Side-chain changes in an antibody against a bacterial monooxygenase

The surface covered by this antibody Fv, on a monooxygenase from Pseudomonadota, was made mostly of helices and the loops beside them. It mixed charged side chains with prolines and other nonpolar residues. All structures and binding effects described here were predicted by computation, and none was measured in a laboratory.

Target sequence: MHIVQINYRRPDMPKAEWEARYTDERARQFLDVPGLLWKIWLDGEEERLAGGIYLFADRASAEAYAGGPIVARMQANPDFAEVSVRVFAVRRRMSEITRAPIDFDRLAAE

Starting antibody: VH: QVQLVQSGAEVKKPGSSVKVSCKASGGTFKYYSFSWVRQAPGQGLEYLGWIFNVYLFLKYNEKFKGRVTITADKSTSTAYMELSSLRSEDTAVYYCARGNNWNFVYDGGEIYWGQGTMVTVSS VL: DVVMTQSPLSLPVTLGQPASISCRSSQSLVDQFDYTILYWFQQRPGQSPRRLIYKVSDRDSGVPDRFSGSGSGTDFTLKISRVEAEDVGVYYCMQGFLSPVTFGQGTKLEIK

Computed backbone of the complex, before any changes:
Amino acid sequence: MHIVQINYRRPDMPKAEWEARYTDERARQFLDVPGLLWKIWLDGEEERLAGGIYLFADRASAEAYAGGPIVARMQANPDFAEVSVRVFAVRRRMSEITRAPIDFDRLAAE
Amino acid sequence: QVQLVQSGAEVKKPGSSVKVSCKASGGTFKYYSFSWVRQAPGQGLEYLGWIFNVYLFLKYNEKFKGRVTITADKSTSTAYMELSSLRSEDTAVYYCARGNNWNFVYDGGEIYWGQGTMVTVSS
Amino acid sequence: DVVMTQSPLSLPVTLGQPASISCRSSQSLVDQFDYTILYWFQQRPGQSPRRLIYKVSDRDSGVPDRFSGSGSGTDFTLKISRVEAEDVGVYYCMQGFLSPVTFGQGTKLEIK
């Protein structure tokens, strides 16, 4: 299992205008992302920061997303600054000890 | 250049199944991502579903859930679409498609289409 | 499902004259990064579909500049500035914003 961690500086606009961009329909788009098991949506609150933590079933799916069209659109839009995209393998034992919300046995079934 | 070649036309009876193949050639594929679309005679395009690499992700149009099965064989660079419990309304040309990304729908890459496979369902 | 509604469904045009095709979606197709997931396809008689336009207005490689797309939110337009004989066929708008991908009904362009 792999995590994609994405952070960026959101566009310079009133916070309420930015928050209006978060709709159920836009969240549902991520149901079509291959290998995505879940996404945690991040709010930088008073900072102009936003991002996500994405759990993927395997490295191939994580890397496909990190180099895929959704991330490419974000990187290509000049209104989104300081875009950081990083891929990590999940350390199973340490994550289990600290009760990460990850079903490691899902992959062991096959 | 990438080419998508589909299996030949089929005539089927109601209640039977059809399996259409789509073989990609002319390139090395990192991802075996294929989409399927159909077109009834004189009608518009209708999306069936898609498969992403190694069976991890299959997305079907809910209209066909339970009747459509999409698979792929990485060793032969071939994708398959099987439609079961055929009805006369399933008479259509079936197309496979592939783009540069994990889904043919995104961004300005090249999109490759198969030549289409006519499936006729009649008694 | 997102419903895509095209108008007109039949479009007879004189050679060299402009053509315009409307497409309306049942909901906004704009994602949180201002990307609008709206495409136009052309299907010439007896051929596989061909994407003409992605991202509302961007032409695919090899698409003549007489084709242009515009629109925002839920209302989109494909224009052909001067119709040529090779433009005969059926034109579809398509949304990729929500699963399942859905197409408009198609607009059949014919030469008068």
């Amino acid at each position: 299992m792999h995590i994609v961690q994405i952070n960026y500086r959101r566009p310079d606009m009133p916070k309420a205008e930015w928050e209006a961009r978060y709709t159920d329909e836009r969240a549902r788009q991520f149901l079509d992302v291959p290998g995505l098991l879940w996404k945690i949506w991040l709010d930088g609150e008073e900072e102009r920061l936003a991002g996500g933590i994405y759990l993927f079933a395997d490295r191939a799916s994580a890397e496909a997303y990190a180099g895929g069209p959704i991330v490419a659109r974000m990187q290509a839009n000049p209104d989104f600054a300081e875009v950081s995209v990083r891929v990590f393998a999940v350390r199973r034992r340490m994550s289990e000890i600290t009760r990460a919300p990850i079903d490691f046995d899902r992959l062991a079934a096959e | 250049q990438v080419q998508l070649v589909q299996s030949g036309a089929e005539v089927k009876k109601p209640g039977s199944s059809v399996k259409v193949s789509c073989k990609a050639s002319g390139g090395t594929f990192k991802y075996y991502s294929f989409s399927w679309v159909r077109q009834a005679p004189g009608q518009g395009l209708e999306y069936l579903g898609w498969i992403f690499n190694v069976y991890l992700f299959l997305k079907y149009n809910e209209k066909f859930k339970g009747r459509v099965t999409i698979t792929a064989d990485k060793s032969t660079s071939t994708a398959y679409m099987e439609l079961s419990s055929l009805r006369s309304e399933d008479t259509a040309v079936y197309y496979c498609a592939r783009g540069n990304n994990w889904n043919f729908v995104y961004d300005g890459g090249e999109i490759y289409w198969g030549q289409g496979t006519m499936v006729t369902v009649s008694s | 499902d997102v419903v895509m509604t095209q108008s007109p469904l039949s479009l007879p045009v004189t050679l060299g004259q402009p053509a315009s095709i409307s497409c309306r979606s049942s909901q906004s197709l704009v994602d949180q990064f201002d990307y609008t997931i709206l495409y136009w396809f052309q299907q010439r008689p007896g051929q596989s579909p061909r994407r003409l336009i992605y991202k509302v207005s961007d032409r695919d490689s090899g698409v003549p500049d007489r084709f242009s797309g515009s629109g925002s939110g839920t209302d989109f337009t494909l224009k052909i500035s001067r119709v040529e004989a090779e433009d005969v066929g059926v034109y579809y708008c398509m949304q990729g914003f929500l699963s399942p991908v859905t197409f408009g009904q198609g607009t059949k362009l014919e030469i008068k």

Residues are numbered sequentially along each chain, not by an antibody scheme. Antibody residues carry the label VH or VL, and unlabelled ones belong to the target.

In the starting model, VH W50, VH F52, VH F57 and VH W102 gathered around the target's P34. The first CDR loop of VL reached R21, R26, R73 and the area around F80, while the third lay against the helix bearing E25 and Q29. Each design was made from, and compared with, the best one up to that point, called the baseline.

The first design carried VL L98Y, in CDR-L3, where the leucine had rested against E25 and R28. It was predicted to bind far more weakly than the starting antibody. The model could not place this variant on the target with confidence, so the tyrosine's contacts were unknown. A long, rigid ring may have fitted poorly where the leucine had met the helix.

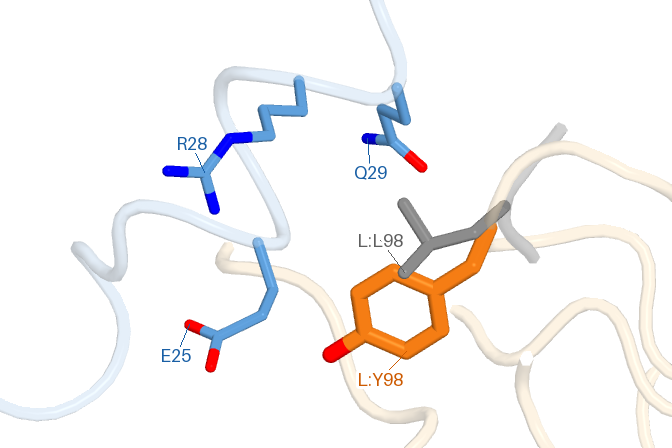
VL L98Y beside target E25, R28 and Q29, with the old side chain in gray, the new one in orange and target residues in blue. These views use one predicted model apiece and draw its polar contacts as dashes; some don't hold up in repeat predictions, and the text doesn't count them.

VH Y55N replaced a CDR-H2 tyrosine that had no consistent contact with the target. This design was superior by the score and became the baseline. The asparagine formed a hydrogen bond with D58, while VH V54 came to rest on A60 and VH K59 gained a salt bridge to D32. The short amide probably supplied a well-placed donor for the carboxylate and let the loop settle closer.

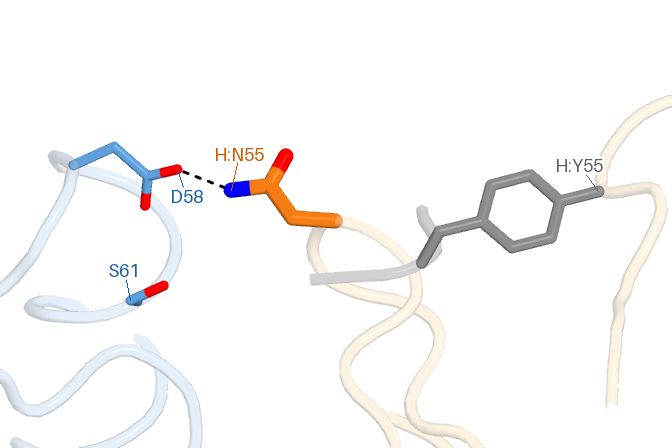
VH Y55N near target D58 and S61, with the two antibody models superimposed.

In CDR-L3, VL S99G removed a serine side chain that had only grazed D32. Binding was predicted to be weaker, and the serine stayed. Glycine made no lasting contact. Although VL D31 gained a backbone hydrogen bond to R26, VL F97 lost its packing against E25 and R26, and VL L98 came away from R28. Glycine allows a more flexible backbone, which may have loosened the neighbouring residues.

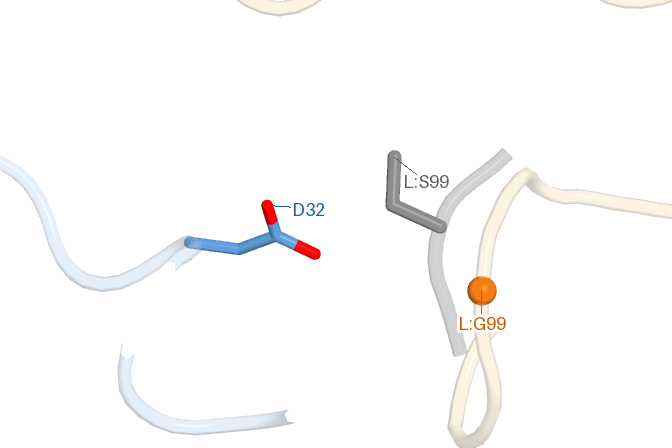
VL S99G shown with target D32.

The mutation VL F97L changed a phenylalanine in the same loop that had lain across E25, R26 and Q29, with a backbone hydrogen bond to Q29. The design was inferior by the score. Leucine kept only the packing against Q29, and VL L98 lost R28. New contacts from VH K30 to E63 and from VH Y31 to A60 and E63 did not compensate. The broad ring seemed to cover a stretch of helix that leucine could not span.

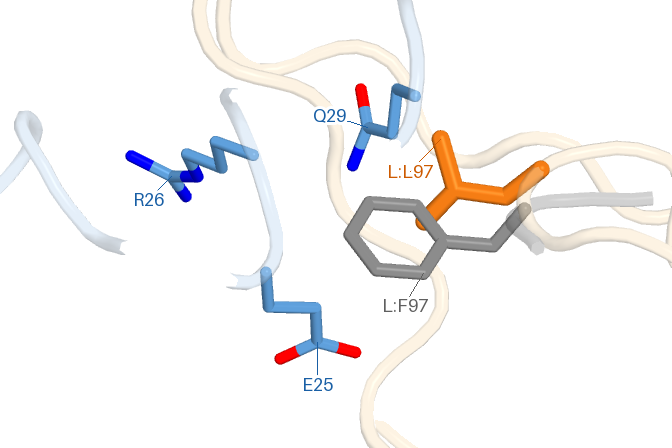
VL F97L against target E25, R26 and Q29.

VL F33V altered CDR-L1, where the phenylalanine had nestled among Y8, M74 and F80 and made a backbone hydrogen bond to N77. This design was predicted to bind much more weakly, and no reliable arrangement of the complex emerged. Valine is nonpolar, but it was probably too short to fill the space between the target's rings and its methionine.

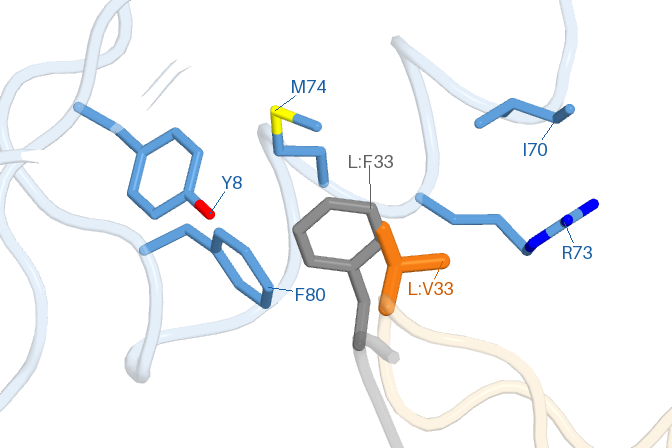
VL F33V among target Y8, I70, R73, M74 and F80.

Another design, VL F33S, put a small polar residue in place of the same ring next to Y8, M74 and F80. It was far inferior by the score. Its position on the target was again uncertain. As with valine, the likely cost was the loss of a large nonpolar surface, which a hydroxyl group could not replace.

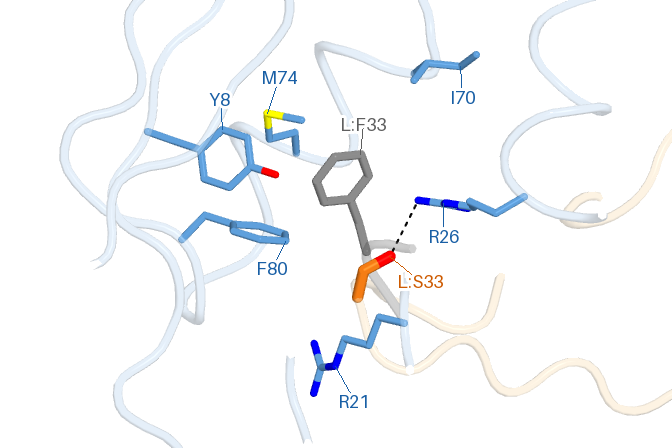
VL F33S with surrounding target residues, including Y8, M74 and F80.

VL S99T added a methyl group to the CDR-L3 serine that had lightly touched D32. Predicted binding was essentially unchanged, so the baseline kept its serine. The threonine packed against D32 and formed hydrogen bonds to it, including through the backbone. These bonds may have done little more than replace bonds to water. Together with the glycine result, this suggested that a small side chain here served mainly to support the loop's shape.

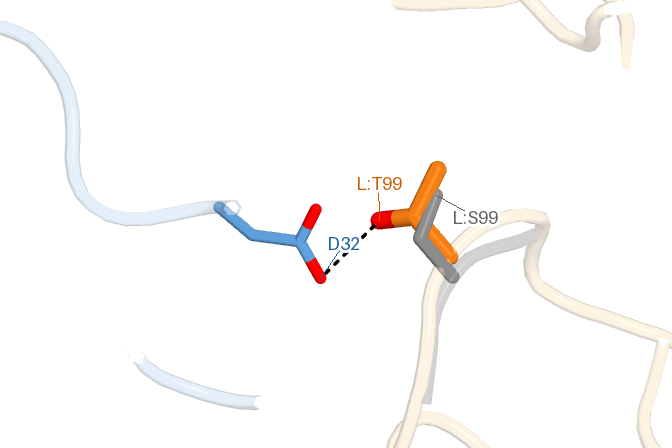
VL S99T next to target D32.

VL I37D introduced a negative charge into CDR-L1, where the isoleucine had made only glancing contact with Q29 and R73. The design was predicted to bind more tightly, and the mutation joined VH Y55N in the baseline. The aspartate formed a salt bridge with R73, an arginine that had paired with VL D31 in the starting model. Arginine can engage several carboxylates at once, and the gain plausibly came from giving it a charged partner in place of a little-used nonpolar one.

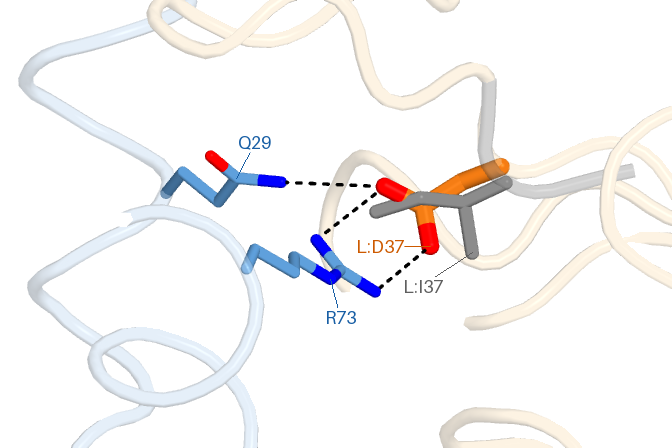
VL I37D beside target Q29 and R73.

On this baseline, VL F33E exchanged the phenylalanine that contacted Y8, M74, F80 and N77 for a glutamate. Predicted binding was far weaker, and the model gave no trustworthy placement for the antibody. Like valine and serine, glutamate lacked the ring, and burying its charge among nonpolar residues would probably have added a further cost.

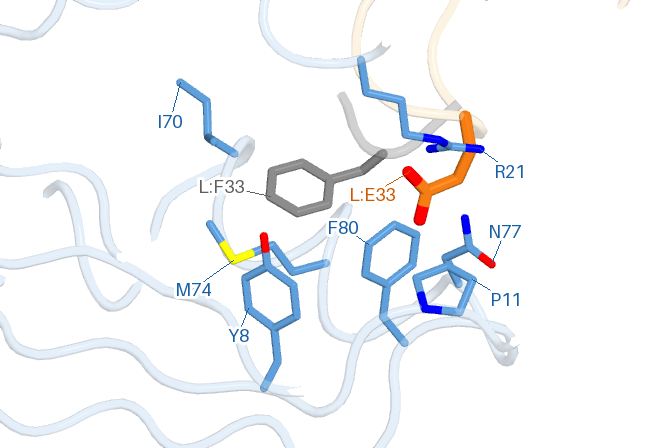
VL F33E in superimposed antibody models, near target residues including Y8, M74, N77 and F80.

VL Y39E placed a glutamate at a CDR-L1 position where tyrosine had just brushed R73. The design was inferior by the score. The glutamate found no stable partner on the target, not even the arginine. The contacts did not explain the decline, though the tyrosine may have supported the antibody's own structure. An acidic residue near R73 was evidently no guarantee of a salt bridge.

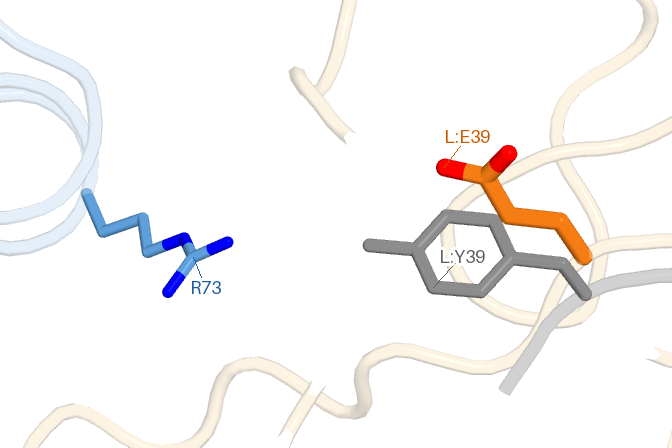
VL Y39E shown with target R73.

In CDR-H2, VH F57M replaced a phenylalanine that had covered P34 and G35 and also reached A108. This variant was predicted to bind more weakly. Methionine still touched P34 and G35 but no longer met A108. A flat ring stacks well on proline and on the exposed backbone of glycine, and a narrow, flexible chain probably matched that surface less closely.

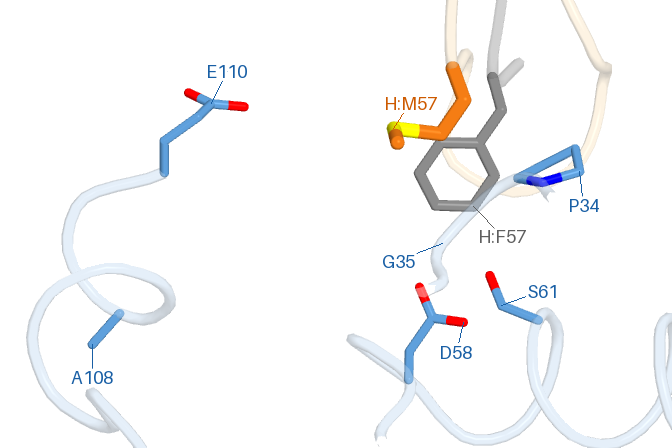
VH F57M near target residues including P34, G35 and A108.

VL L98K put a positive charge in place of the CDR-L3 leucine, which in this baseline lay against E25, R28 and Q29. The design was far inferior by the score. Lysine held no steady contact despite the nearby E25, and VL F97 lost its packing on R26. Gains between VH Y31 and E63 and between VH N55 and S61 did not make up the difference. Repulsion from R28 may have contributed, but the earlier tyrosine result suggested a broader need for a compact nonpolar side chain.

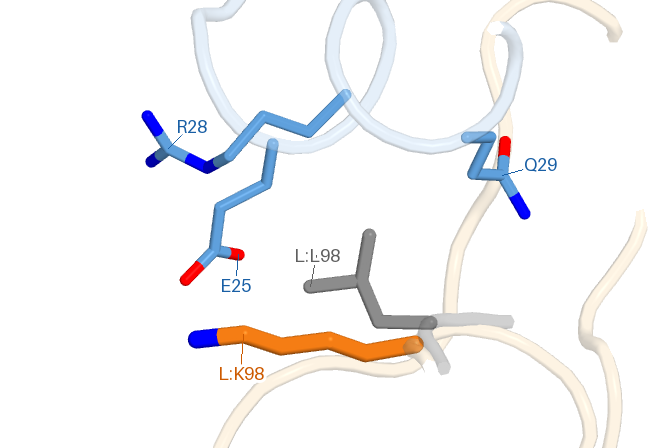
VL L98K alongside target E25, R28 and Q29.

VL Q32F changed a CDR-L1 glutamine that had touched and hydrogen-bonded to Y22 and made a backbone hydrogen bond to R21. The design was predicted to bind far more tightly and became the baseline, retaining VH Y55N and VL I37D. The phenylalanine kept the backbone bond and packed among W18, R21, Y22, W41 and F80. Next to it, VL F33 traded contact with Y8 for I70. Filling this largely aromatic pocket with a ring was probably worth much more than the lost hydrogen bond to Y22.

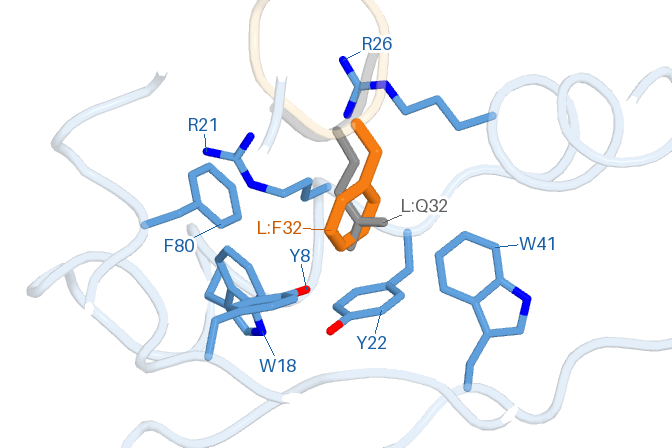
VL Q32F with target residues including W18, R21, Y22, W41 and F80.

Nearby, VL D34Y removed an aspartate that had formed a salt bridge with R21 but also sat close to the like charge of D79. The result was far inferior by the score. Tyrosine packed on R21 and hydrogen-bonded to it. Elsewhere, VL V30 lost its backbone bond to R26, VL D37 lost a hydrogen bond to Q29, VL F32 exchanged W41 for R26, and VH K30 gained a salt bridge to E63. Losing the charge pair with R21 and disturbing the loop apparently outweighed any relief from repulsion.

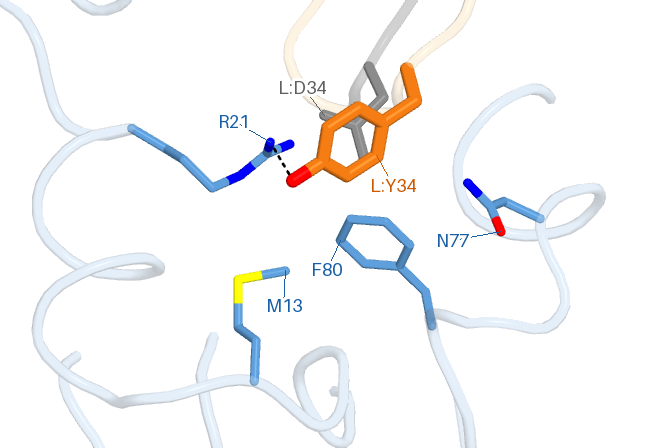
VL D34Y near target M13, R21, N77 and F80.

In CDR-H3, VH N101F enlarged an asparagine that had rested on P69. The design was about level with the baseline by the score and was not carried forward. The phenylalanine touched G68 as well as P69. It may have remained largely exposed there, gaining less than a ring enclosed in a pocket would.

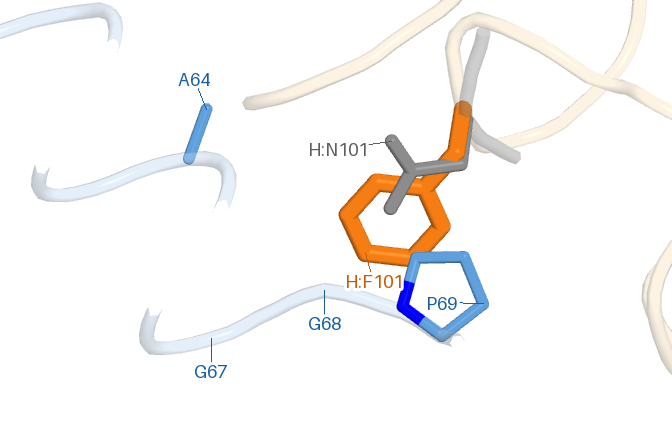
VH N101F beside target A64, G67, G68 and P69.

VL V30Q replaced a CDR-L1 valine whose contact with the target was a backbone hydrogen bond to R26. The variant was predicted to bind about as tightly as the baseline, and valine was retained. Glutamine made the same bond and added nothing, as would be expected if this position acted through its main chain.

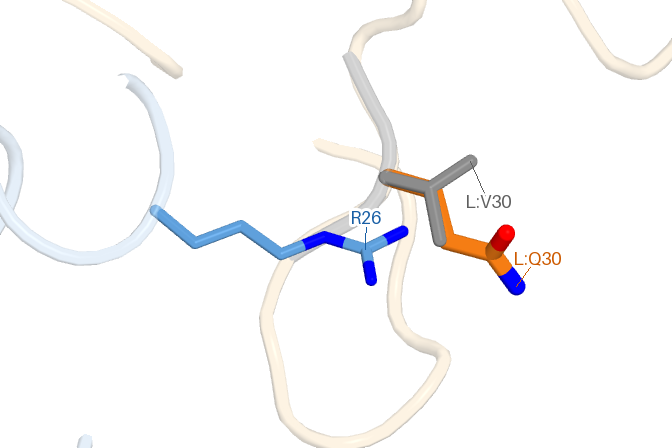
VL V30Q next to target R26.

The best design overall combined VH Y55N, VL I37D and VL Q32F. It was predicted to bind far more tightly than the starting antibody, and its interface was modelled with confidence.

Final antibody: VH: QVQLVQSGAEVKKPGSSVKVSCKASGGTFKYYSFSWVRQAPGQGLEYLGWIFNVNLFLKYNEKFKGRVTITADKSTSTAYMELSSLRSEDTAVYYCARGNNWNFVYDGGEIYWGQGTMVTVSS VL: DVVMTQSPLSLPVTLGQPASISCRSSQSLVDFFDYTDLYWFQQRPGQSPRRLIYKVSDRDSGVPDRFSGSGSGTDFTLKISRVEAEDVGVYYCMQGFLSPVTFGQGTKLEIK

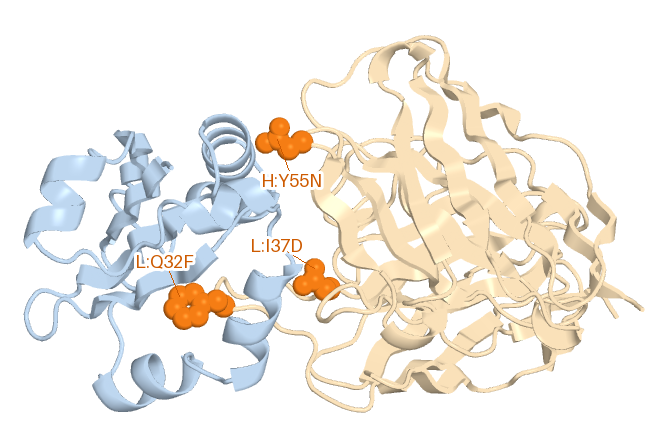
The whole final complex, with the target in pale blue, the antibody in pale orange and the side chains changed by VH Y55N, VL I37D and VL Q32F as orange spheres.

Against this target, the predictions favored adjacent phenylalanines in CDR-L1, with VL F32 among W18, Y22, W41 and F80, and VL F33 against I70, M74 and F80. Around them, they favored aspartates placed to reach the target's arginines: VL D34 for R21 and VL D37 for R73, which also paired with VL D31 and VH D107 in the final model. The helix from E25 to Q29 was best served by the ring of VL F97 and the compact nonpolar VL L98, with serine or threonine at VL position 99. On the VH side, the preferences were a small hydrogen-bonding residue, VH N55, facing D58 and a ring, VH F57, over P34 and G35. VH W50, VH F52 and VH W102 also surrounded P34 but were never varied.

The predictions argued against giving up the rings of VL F33, VL F97 or VH F57, against tyrosine or lysine in place of VL L98, and against glycine beside it. They also disfavored trading the salt bridge of VL D34 for bulk, or replacing VL Y39 with an acid that found no partner. Extra contacts at VL position 99 and VH position 101 made little difference, and the predicted gains came where a side chain filled a pocket or met a specific polar partner.